Substitutions in a nanobody designed against a DUF4406 domain-containing protein

Target, a DUF4406 domain-containing protein from Gammaproteobacteria: MARISRHKKVYIAGPMSGMVGENRREFHLAADVQRELGHVVLNPATLPAGLSEPEYMSICMPMLMCCDMIYLLDGWEDSNGAKAEYALAKKLGLLIVYQEGTDHEIALIGLGGRL

Starting nanobody (VHH): EVQLVESGGGLVQTGGSLRLSCTASGSISIFRDMGWYRQVPGTQYELVAGITSRGRTKYEDSVKGRFTISRDNAKNTLYLQMNSLKPEDTGMYYCAGLDRRTYDNSWGQGTQVTVSS

Co-folded model of the target and the binder:
Amino acid sequence: MARISRHKKVYIAGPMSGMVGENRREFHLAADVQRELGHVVLNPATLPAGLSEPEYMSICMPMLMCCDMIYLLDGWEDSNGAKAEYALAKKLGLLIVYQEGTDHEIALIGLGGRL
Amino acid sequence: EVQLVESGGGLVQTGGSLRLSCTASGSISIFRDMGWYRQVPGTQYELVAGITSRGRTKYEDSVKGRFTISRDNAKNTLYLQMNSLKPEDTGMYYCAGLDRRTYDNSWGQGTQVTVSS
Repeated sequence: MARISRHKKVYIAGPMSGMVGENRREFHLAADVQRELGHVVLNPATLPAGLSEPEYMSICMPMLMCCDMIYLLDGWEDSNGAKAEYALAKKLGLLIVYQEGTDHEIALIGLGGRL
Repeated sequence: EVQLVESGGGLVQTGGSLRLSCTASGSISIFRDMGWYRQVPGTQYELVAGITSRGRTKYEDSVKGRFTISRDNAKNTLYLQMNSLKPEDTGMYYCAGLDRRTYDNSWGQGTQVTVSS
């Protein structure tokens, strides 16, 4: 039996409000990539449309708190919800990883509270 | 299980130069991001310079224009060229890499850089 690497529990964060389809396609694509890598994904884009922003946050903050890692989609800096999730992830010491190909952030390498 | 081993540290006078090397036991293409961190004992680690797999770089403000990070995938080596060294640059320098598949961090054991006045 081959040795199995430890998976991460990954929360997908990014902009949704004011975008075509609430940007759900990008969340689902990112989630699929993370699952192909062998990780468990908590994806807020699986929640139904029609919730208010406070209701989304009330559900999603506990989802994030169950994760090892926040995965930040391009454009996350322009989203109040994603910025709030980023701040919580920092306080909790989660691994913070940015979508590859963004122009502004080197991924936070390993010095959060999870060394 | 890629191991990272730093070398090139040492004692140098103010204004001098050093080139740090970080050699991997396997392919560094497994790392989406790599970087150099430094620590003065009793302080937190700080990112000195980082580089992505696409070659985008980022530098801590106090080293911009003096330090250059580069990555040679063919030699499985990450470099830090340090010029115009100052006593404030003294510390233990660590190479690190973020695995693109597992998101595990690999760290070297560190190499000491000491800059005398």

The site comprised target strand residues K8, M69, Y71, L95, V97 and Y98, helical Q34 and L37, and loop residues including S5, H39 and much of the stretch from Q99 to L111. The starting binder reached K8, Q34 and their neighbors through CDR3, while CDR1, CDR2 and the framework lay along the long loop.

All structures were computed, and every statement about binding is a prediction from the modeled interface rather than a measurement. Residues are numbered sequentially along each chain, not by an antibody scheme. Each change was made to the running best, initially the starting nanobody.

Mutant 1. Y103W replaced a CDR3 tyrosine that lay against target K8, Q34, H39, M69 and V97 and hydrogen-bonded to Q34. The variant was predicted to engage the target more strongly than the starting design did, and was carried forward. Tryptophan kept the hydrogen bond and most of the packing, while binder Y45 gained contact with target L115 and binder R54 with target E100. The indole probably suited this partly polar pocket by combining a broad ring with a hydrogen-bond donor.

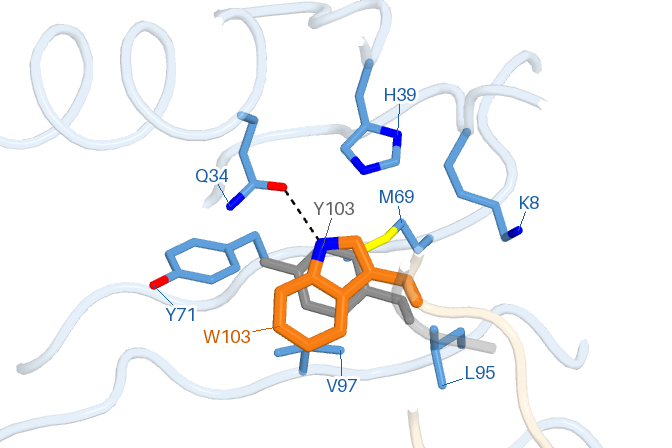
Y103W among target K8, Q34, H39, M69 and V97, with the old side chain in gray, the new one in orange and target residues in blue. Only one of the repeated predictions is pictured each time, with dashes for its possible hydrogen bonds; only those that persist from model to model count as bonds in the text.

Mutant 2. R54N shortened a CDR2 residue that rested against target E100. Predicted binding with R54N held about level, and the running best was unchanged. Asparagine made no lasting contact. Binder Y45 left target L115, and binder Y37 gained a hydrogen bond to the target I109 backbone. The arginine's contact apparently contributed little, or its loss was offset.

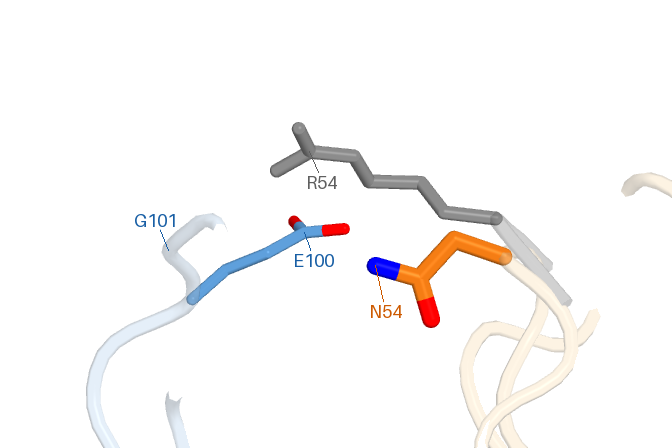
R54N beside target E100 and G101.

Mutant 3. D33E lengthened a CDR1 side chain that hydrogen-bonded to the backbone of target A107. The predicted consequence was weakened binding, and D33 was retained. Glutamate kept that bond and added packing against target I106 and A107, so the contacts did not explain the decline. The longer, more flexible chain may have been costlier to hold in place.

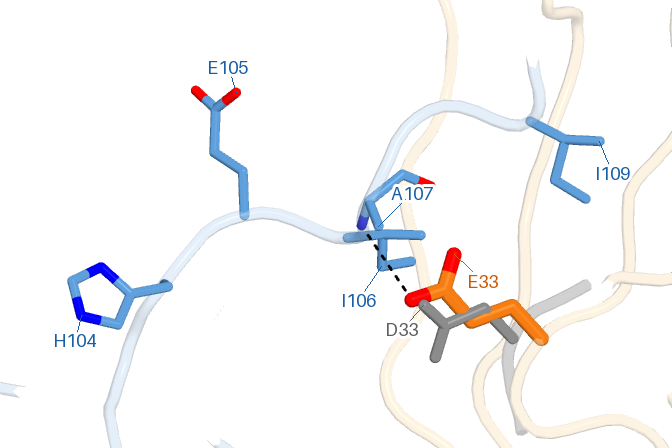
D33E beside target I106 and A107.

Mutant 4. T102V altered a CDR3 residue that touched target S5 and formed a backbone hydrogen bond with target K8. The variant was predicted to engage the target far less strongly than the running best did, and was dropped. It could not be placed reliably on the target. Valine has nearly the shape of threonine, so the missing hydroxyl may have helped shape the loop or suited its polar surroundings.

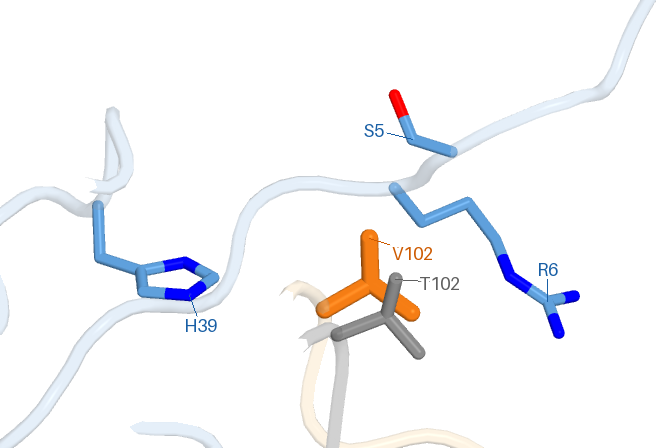
T102V near target S5, R6 and H39.

Mutant 5. R56L and D104V were introduced together. In CDR2, R56 had hydrogen-bonded to the target G101 backbone and lain against target H104; in CDR3, D104 had formed a salt bridge with target K8 and a hydrogen bond with target S5. Predicted binding with the pair worsened greatly, and neither was kept. Leucine only grazed target T102, D103 and I106, valine found no stable partner, and binder T102 lost its backbone bond to target K8. Loss of polar pairing was a plausible cause, though the two changes could not be separated.

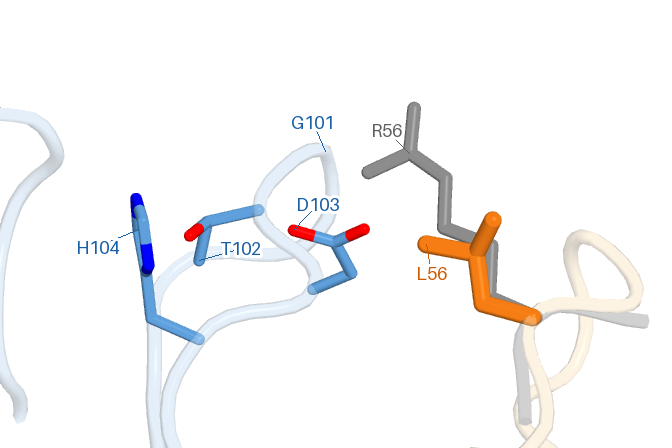
R56L near target G101, T102, D103 and H104.

Mutant 6. D104S alone replaced the aspartate that paired with target K8 and S5. The predicted consequence was greatly weakened binding, and the change was discarded. Modeling gave no dependable arrangement of the complex. Serine is polar but short and neutral, which suggested that this position needed a carboxylate within reach of the lysine.

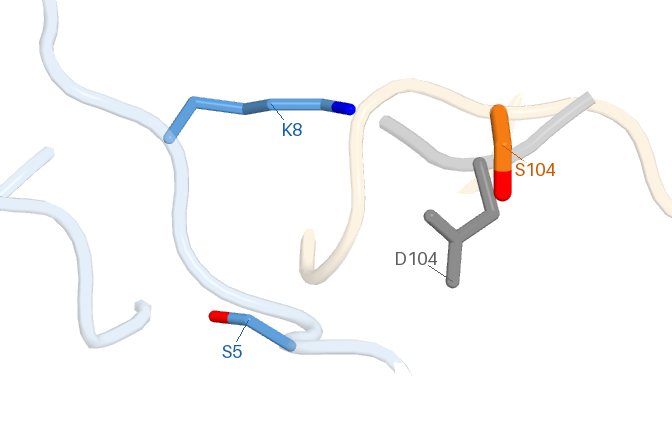
D104S beside target S5 and K8.

Mutant 7. A96Y and N105D changed both ends of CDR3. A96 had made no consistent contact, and N105 had only brushed target I109 and G110. The variant was predicted to engage the target more strongly than the running best did, and both changes were carried forward. Tyrosine reached target I109 and aspartate formed a salt bridge with target R114. Binder T52 also gained contact with target I106, while binder R54 left target E100. Covering a hydrophobic residue and pairing a charge could each have helped, but neither change was tested alone.

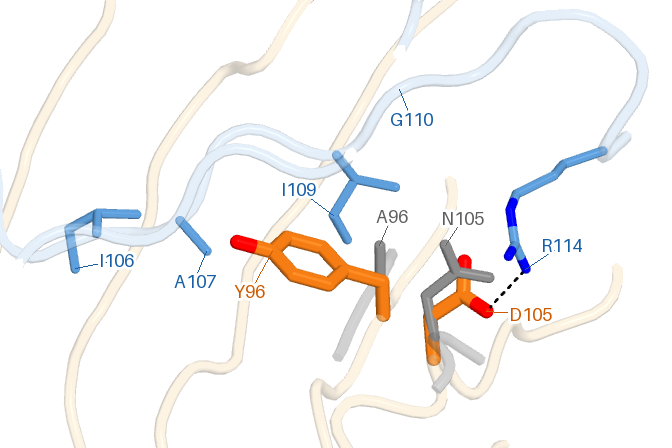
A96Y and N105D near target I109, G110 and R114.

Mutant 8. R101G removed a CDR3 side chain that lay against target L37, at a position whose backbone hydrogen-bonded to target H39. Predicted binding with R101G worsened, and arginine was retained. The backbone bond survived, but the L37 contact vanished and the binder shifted, separating its R32, D33 and T52 from target E100, A107 and I106, respectively. The arginine may have helped set the orientation of the whole binder.

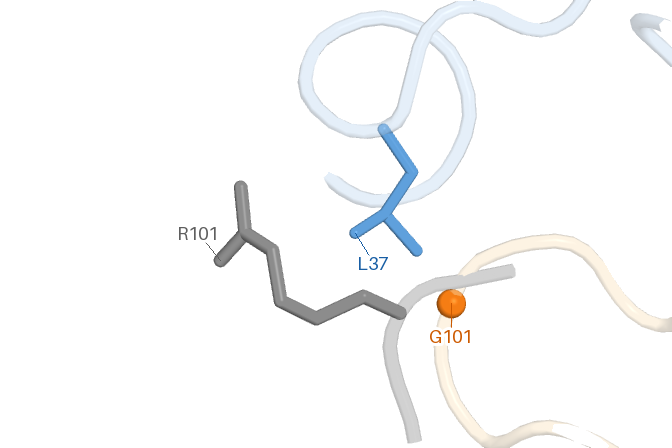
R101G beside target L37.

Mutant 9. W103Y restored the original tyrosine in place of the tryptophan that contacted target K8, H39, M69 and V97 and hydrogen-bonded to Q34. The predicted consequence was roughly preserved binding, so tryptophan stayed. Tyrosine made the same hydrogen bond and also touched target L95, while binder R56 gained polar contacts with target D103 and E105. Tryptophan's earlier advantage thus seemed to depend on the surrounding sequence; here either donor-bearing ring served.

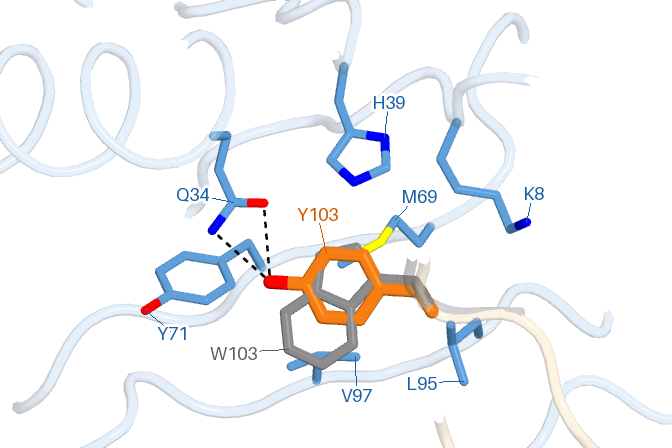
W103Y among target K8, Q34, H39, M69, L95 and V97.

Mutant 10. R101M put a long, neutral side chain in place of the arginine lying against target L37. The variant was predicted to engage the target less strongly than the running best did, and was not kept. Methionine preserved the L37 contact and the backbone bond to target H39, yet the binder shifted again. Its D33 lost the bond to target A107, Y45 left target L115, T52 moved from target I106 to E100, and K58 met target Y98. Packing against L37 therefore appeared insufficient; arginine's charge or reach may have mattered, although no charged partner was seen.

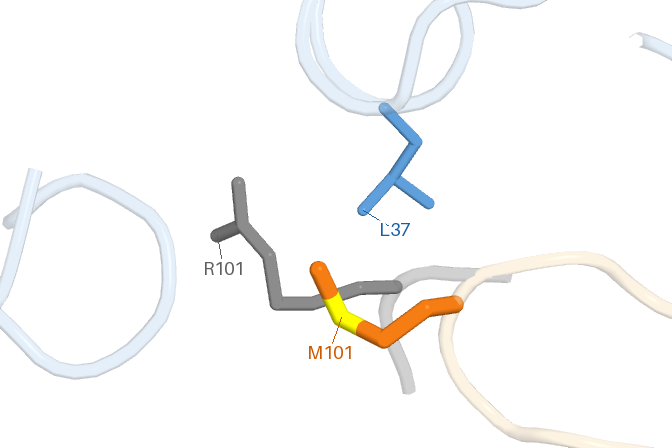
R101M beside target L37.

Mutant 11. L98V and W103I reduced two CDR3 side chains, one touching target L95 and the other occupying the pocket lined by target Q34, M69 and V97. Predicted binding with the pair worsened greatly, and both were discarded. No trustworthy pose emerged. The smaller, branched residues probably left the strand surface poorly covered, and isoleucine could not hydrogen-bond to Q34, but their separate effects were unknown.

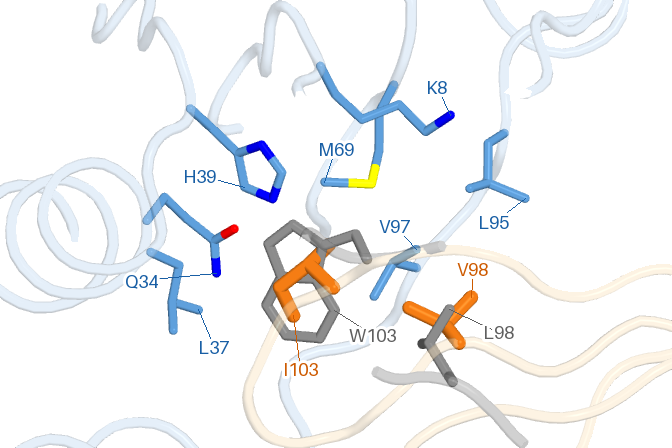
L98V and W103I near target Q34, H39, M69, L95 and V97.

Mutant 12. R56T replaced the CDR2 arginine, which by then formed a salt bridge with target D103 and a hydrogen bond to the target T102 backbone. The predicted consequence was strengthened binding, and the change was carried forward. Threonine made only glancing contact with target H104 and I106, so the contacts did not account for the gain. The arginine's partners had varied between models, and a compact residue may have let CDR2 settle more easily against this loop.

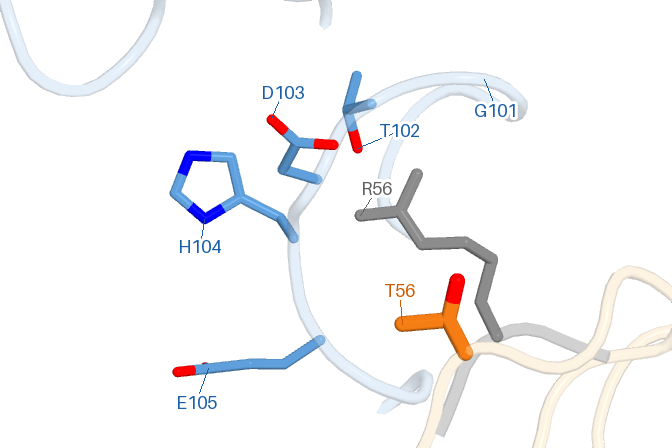
R56T near target T102, D103 and H104.

Mutant 13. S53H and D104L replaced a CDR2 serine that skimmed target E100 and the aspartate paired with target K8. The variant was predicted to engage the target far less strongly than the running best did, and was dropped. Its position on the target was uncertain. Leucine cannot form the salt bridge, which could have been reason enough given mutant 6; the histidine's effect remained unresolved.

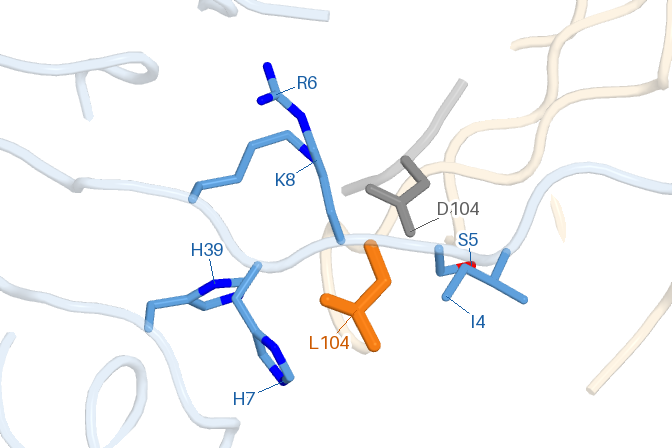
D104L near target S5, K8 and H39.

Mutant 14. W103F exchanged the tryptophan, hydrogen-bonded to target Q34 within its pocket, for another aromatic residue. Predicted binding with W103F worsened greatly, and tryptophan was retained. Phenylalanine touched the same target residues as tyrosine had in mutant 9, but made no hydrogen bond. Since tyrosine and tryptophan both supplied that bond, the polar group on the ring was the likely difference.

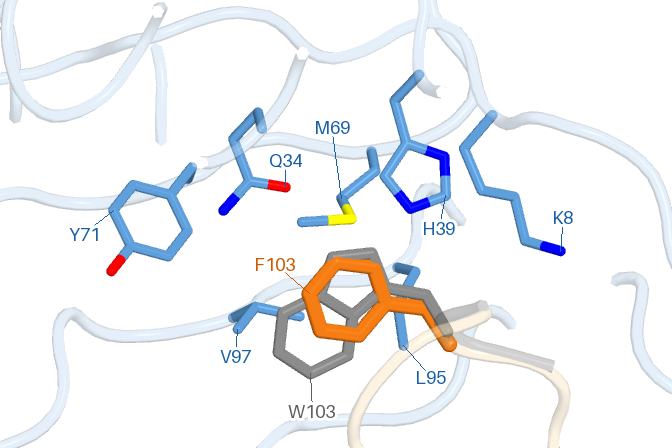
W103F among target K8, Q34, H39, M69, L95 and V97.

Mutant 15. Y96W enlarged the ring lying against target I109, and D104R reversed the charge facing target K8. The predicted consequence was greatly weakened binding, and neither change was kept. The complex could not be modeled with confidence. Arginine would be expected to repel the lysine, so the result said little about tryptophan at binder position 96.

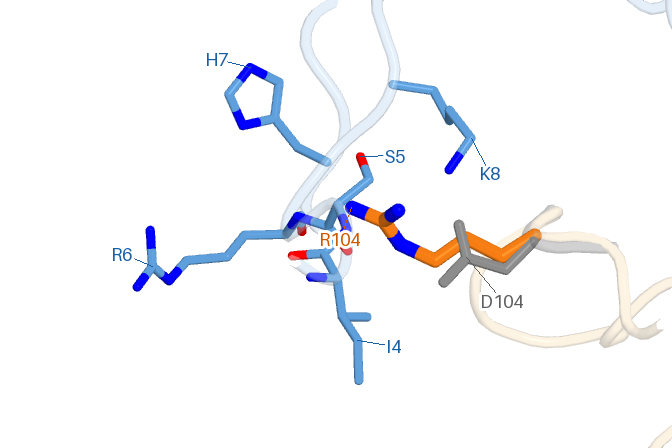
D104R near target S5, R6 and K8, with the variant laid onto the earlier design's pose.

Mutant 16. R100F and R101I replaced adjacent CDR3 arginines. R100 had lightly touched target L37, while R101 had rested against it and made a backbone bond to target H39. The variant was predicted to engage the target far less strongly than the running best did, and was discarded. These contacts all persisted, although binder Y37 lost touch with target I109. The contacts explained little, but the result agreed with the earlier replacements of R101, without isolating either change.

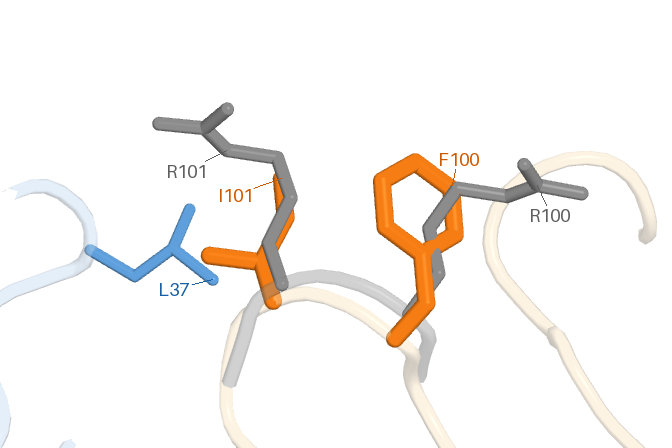
R100F and R101I beside target L37.

Mutant 17. D33Y and D104N replaced two aspartates. D33 had touched target I106 and hydrogen-bonded to the target A107 backbone, and D104 had paired with target K8. Predicted binding with the pair worsened greatly, and both aspartates stayed. No reliable binding mode was found. Asparagine keeps aspartate's shape without its charge, and tyrosine may have crowded the target loop; either could have been responsible.

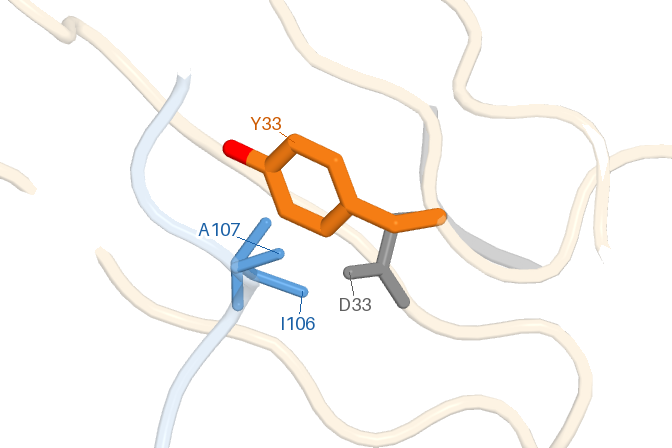
D33Y beside target I106 and A107, with the variant laid onto the earlier design's pose.

Mutant 18. D104Y alone replaced the salt-bridge partner of target K8. The predicted consequence was greatly weakened binding, and the change was not kept. The binder shifted, with tyrosine lying against target R6, H7 and H39 and hydrogen-bonding to the target L37 backbone. Binder D105 took over the pairing with K8, binder R54 paired with target D103, and binder T102 bonded to target H39. However, binder R101 lost target L37 and H39, and binder R32 lost its bond to target Y98. The new contacts apparently could not compensate for the arrangement that D104 had supported.

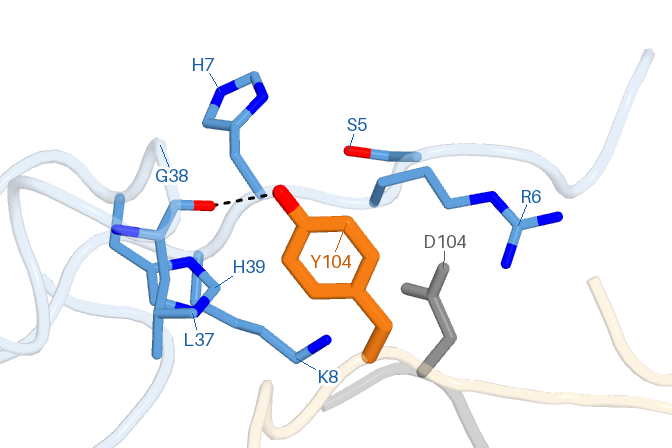
D104Y near target R6, H7, K8, L37 and H39.

The overall best design was mutant 12, carrying R56T, A96Y, Y103W and N105D. Its interface was modeled with confidence, and it was predicted to bind far better than the starting nanobody.

Final sequence: EVQLVESGGGLVQTGGSLRLSCTASGSISIFRDMGWYRQVPGTQYELVAGITSRGTTKYEDSVKGRFTISRDNAKNTLYLQMNSLKPEDTGMYYCYGLDRRTWDDSWGQGTQVTVSS

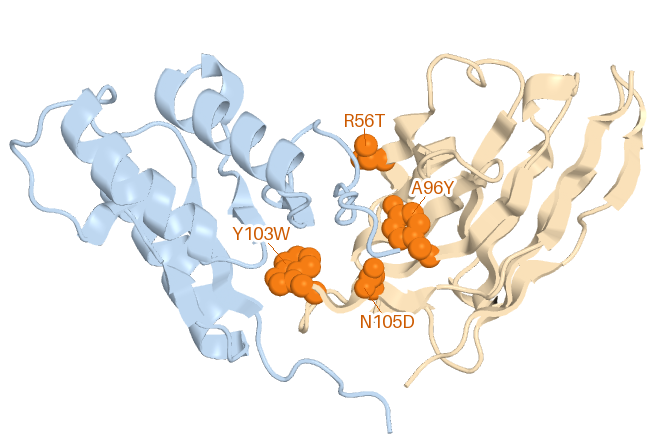
The final complex, with the target in pale blue, the binder in pale orange and side chains that differ from the start as orange spheres.

The predictions favored an interface anchored by CDR3. Binder position 104 called for aspartate opposite target K8, as every mutant lacking it fared far worse. Position 103 called for an aromatic ring able to hydrogen-bond to target Q34 while covering M69 and V97, either tryptophan or tyrosine. Beside these, threonine was preferred at 102, and arginine at 101, against target L37.

Along the target's long loop, the predictions favored the short binder D33 at the A107 backbone and threonine over arginine at position 56, while position 54 tolerated asparagine. Y96 and D105 were favored as a pair. Both lay against target I109 in the final model, alongside binder Y37 and L98, and the salt bridge to target R114 was no longer evident. Binder R32 and K58 also met target Y98 and E105, respectively, but were never varied.

The changes to avoid, by these predictions, were removing the charge at binder position 104, lengthening D33, and substituting purely nonpolar residues at positions 101 to 103, even where shape or packing was preserved.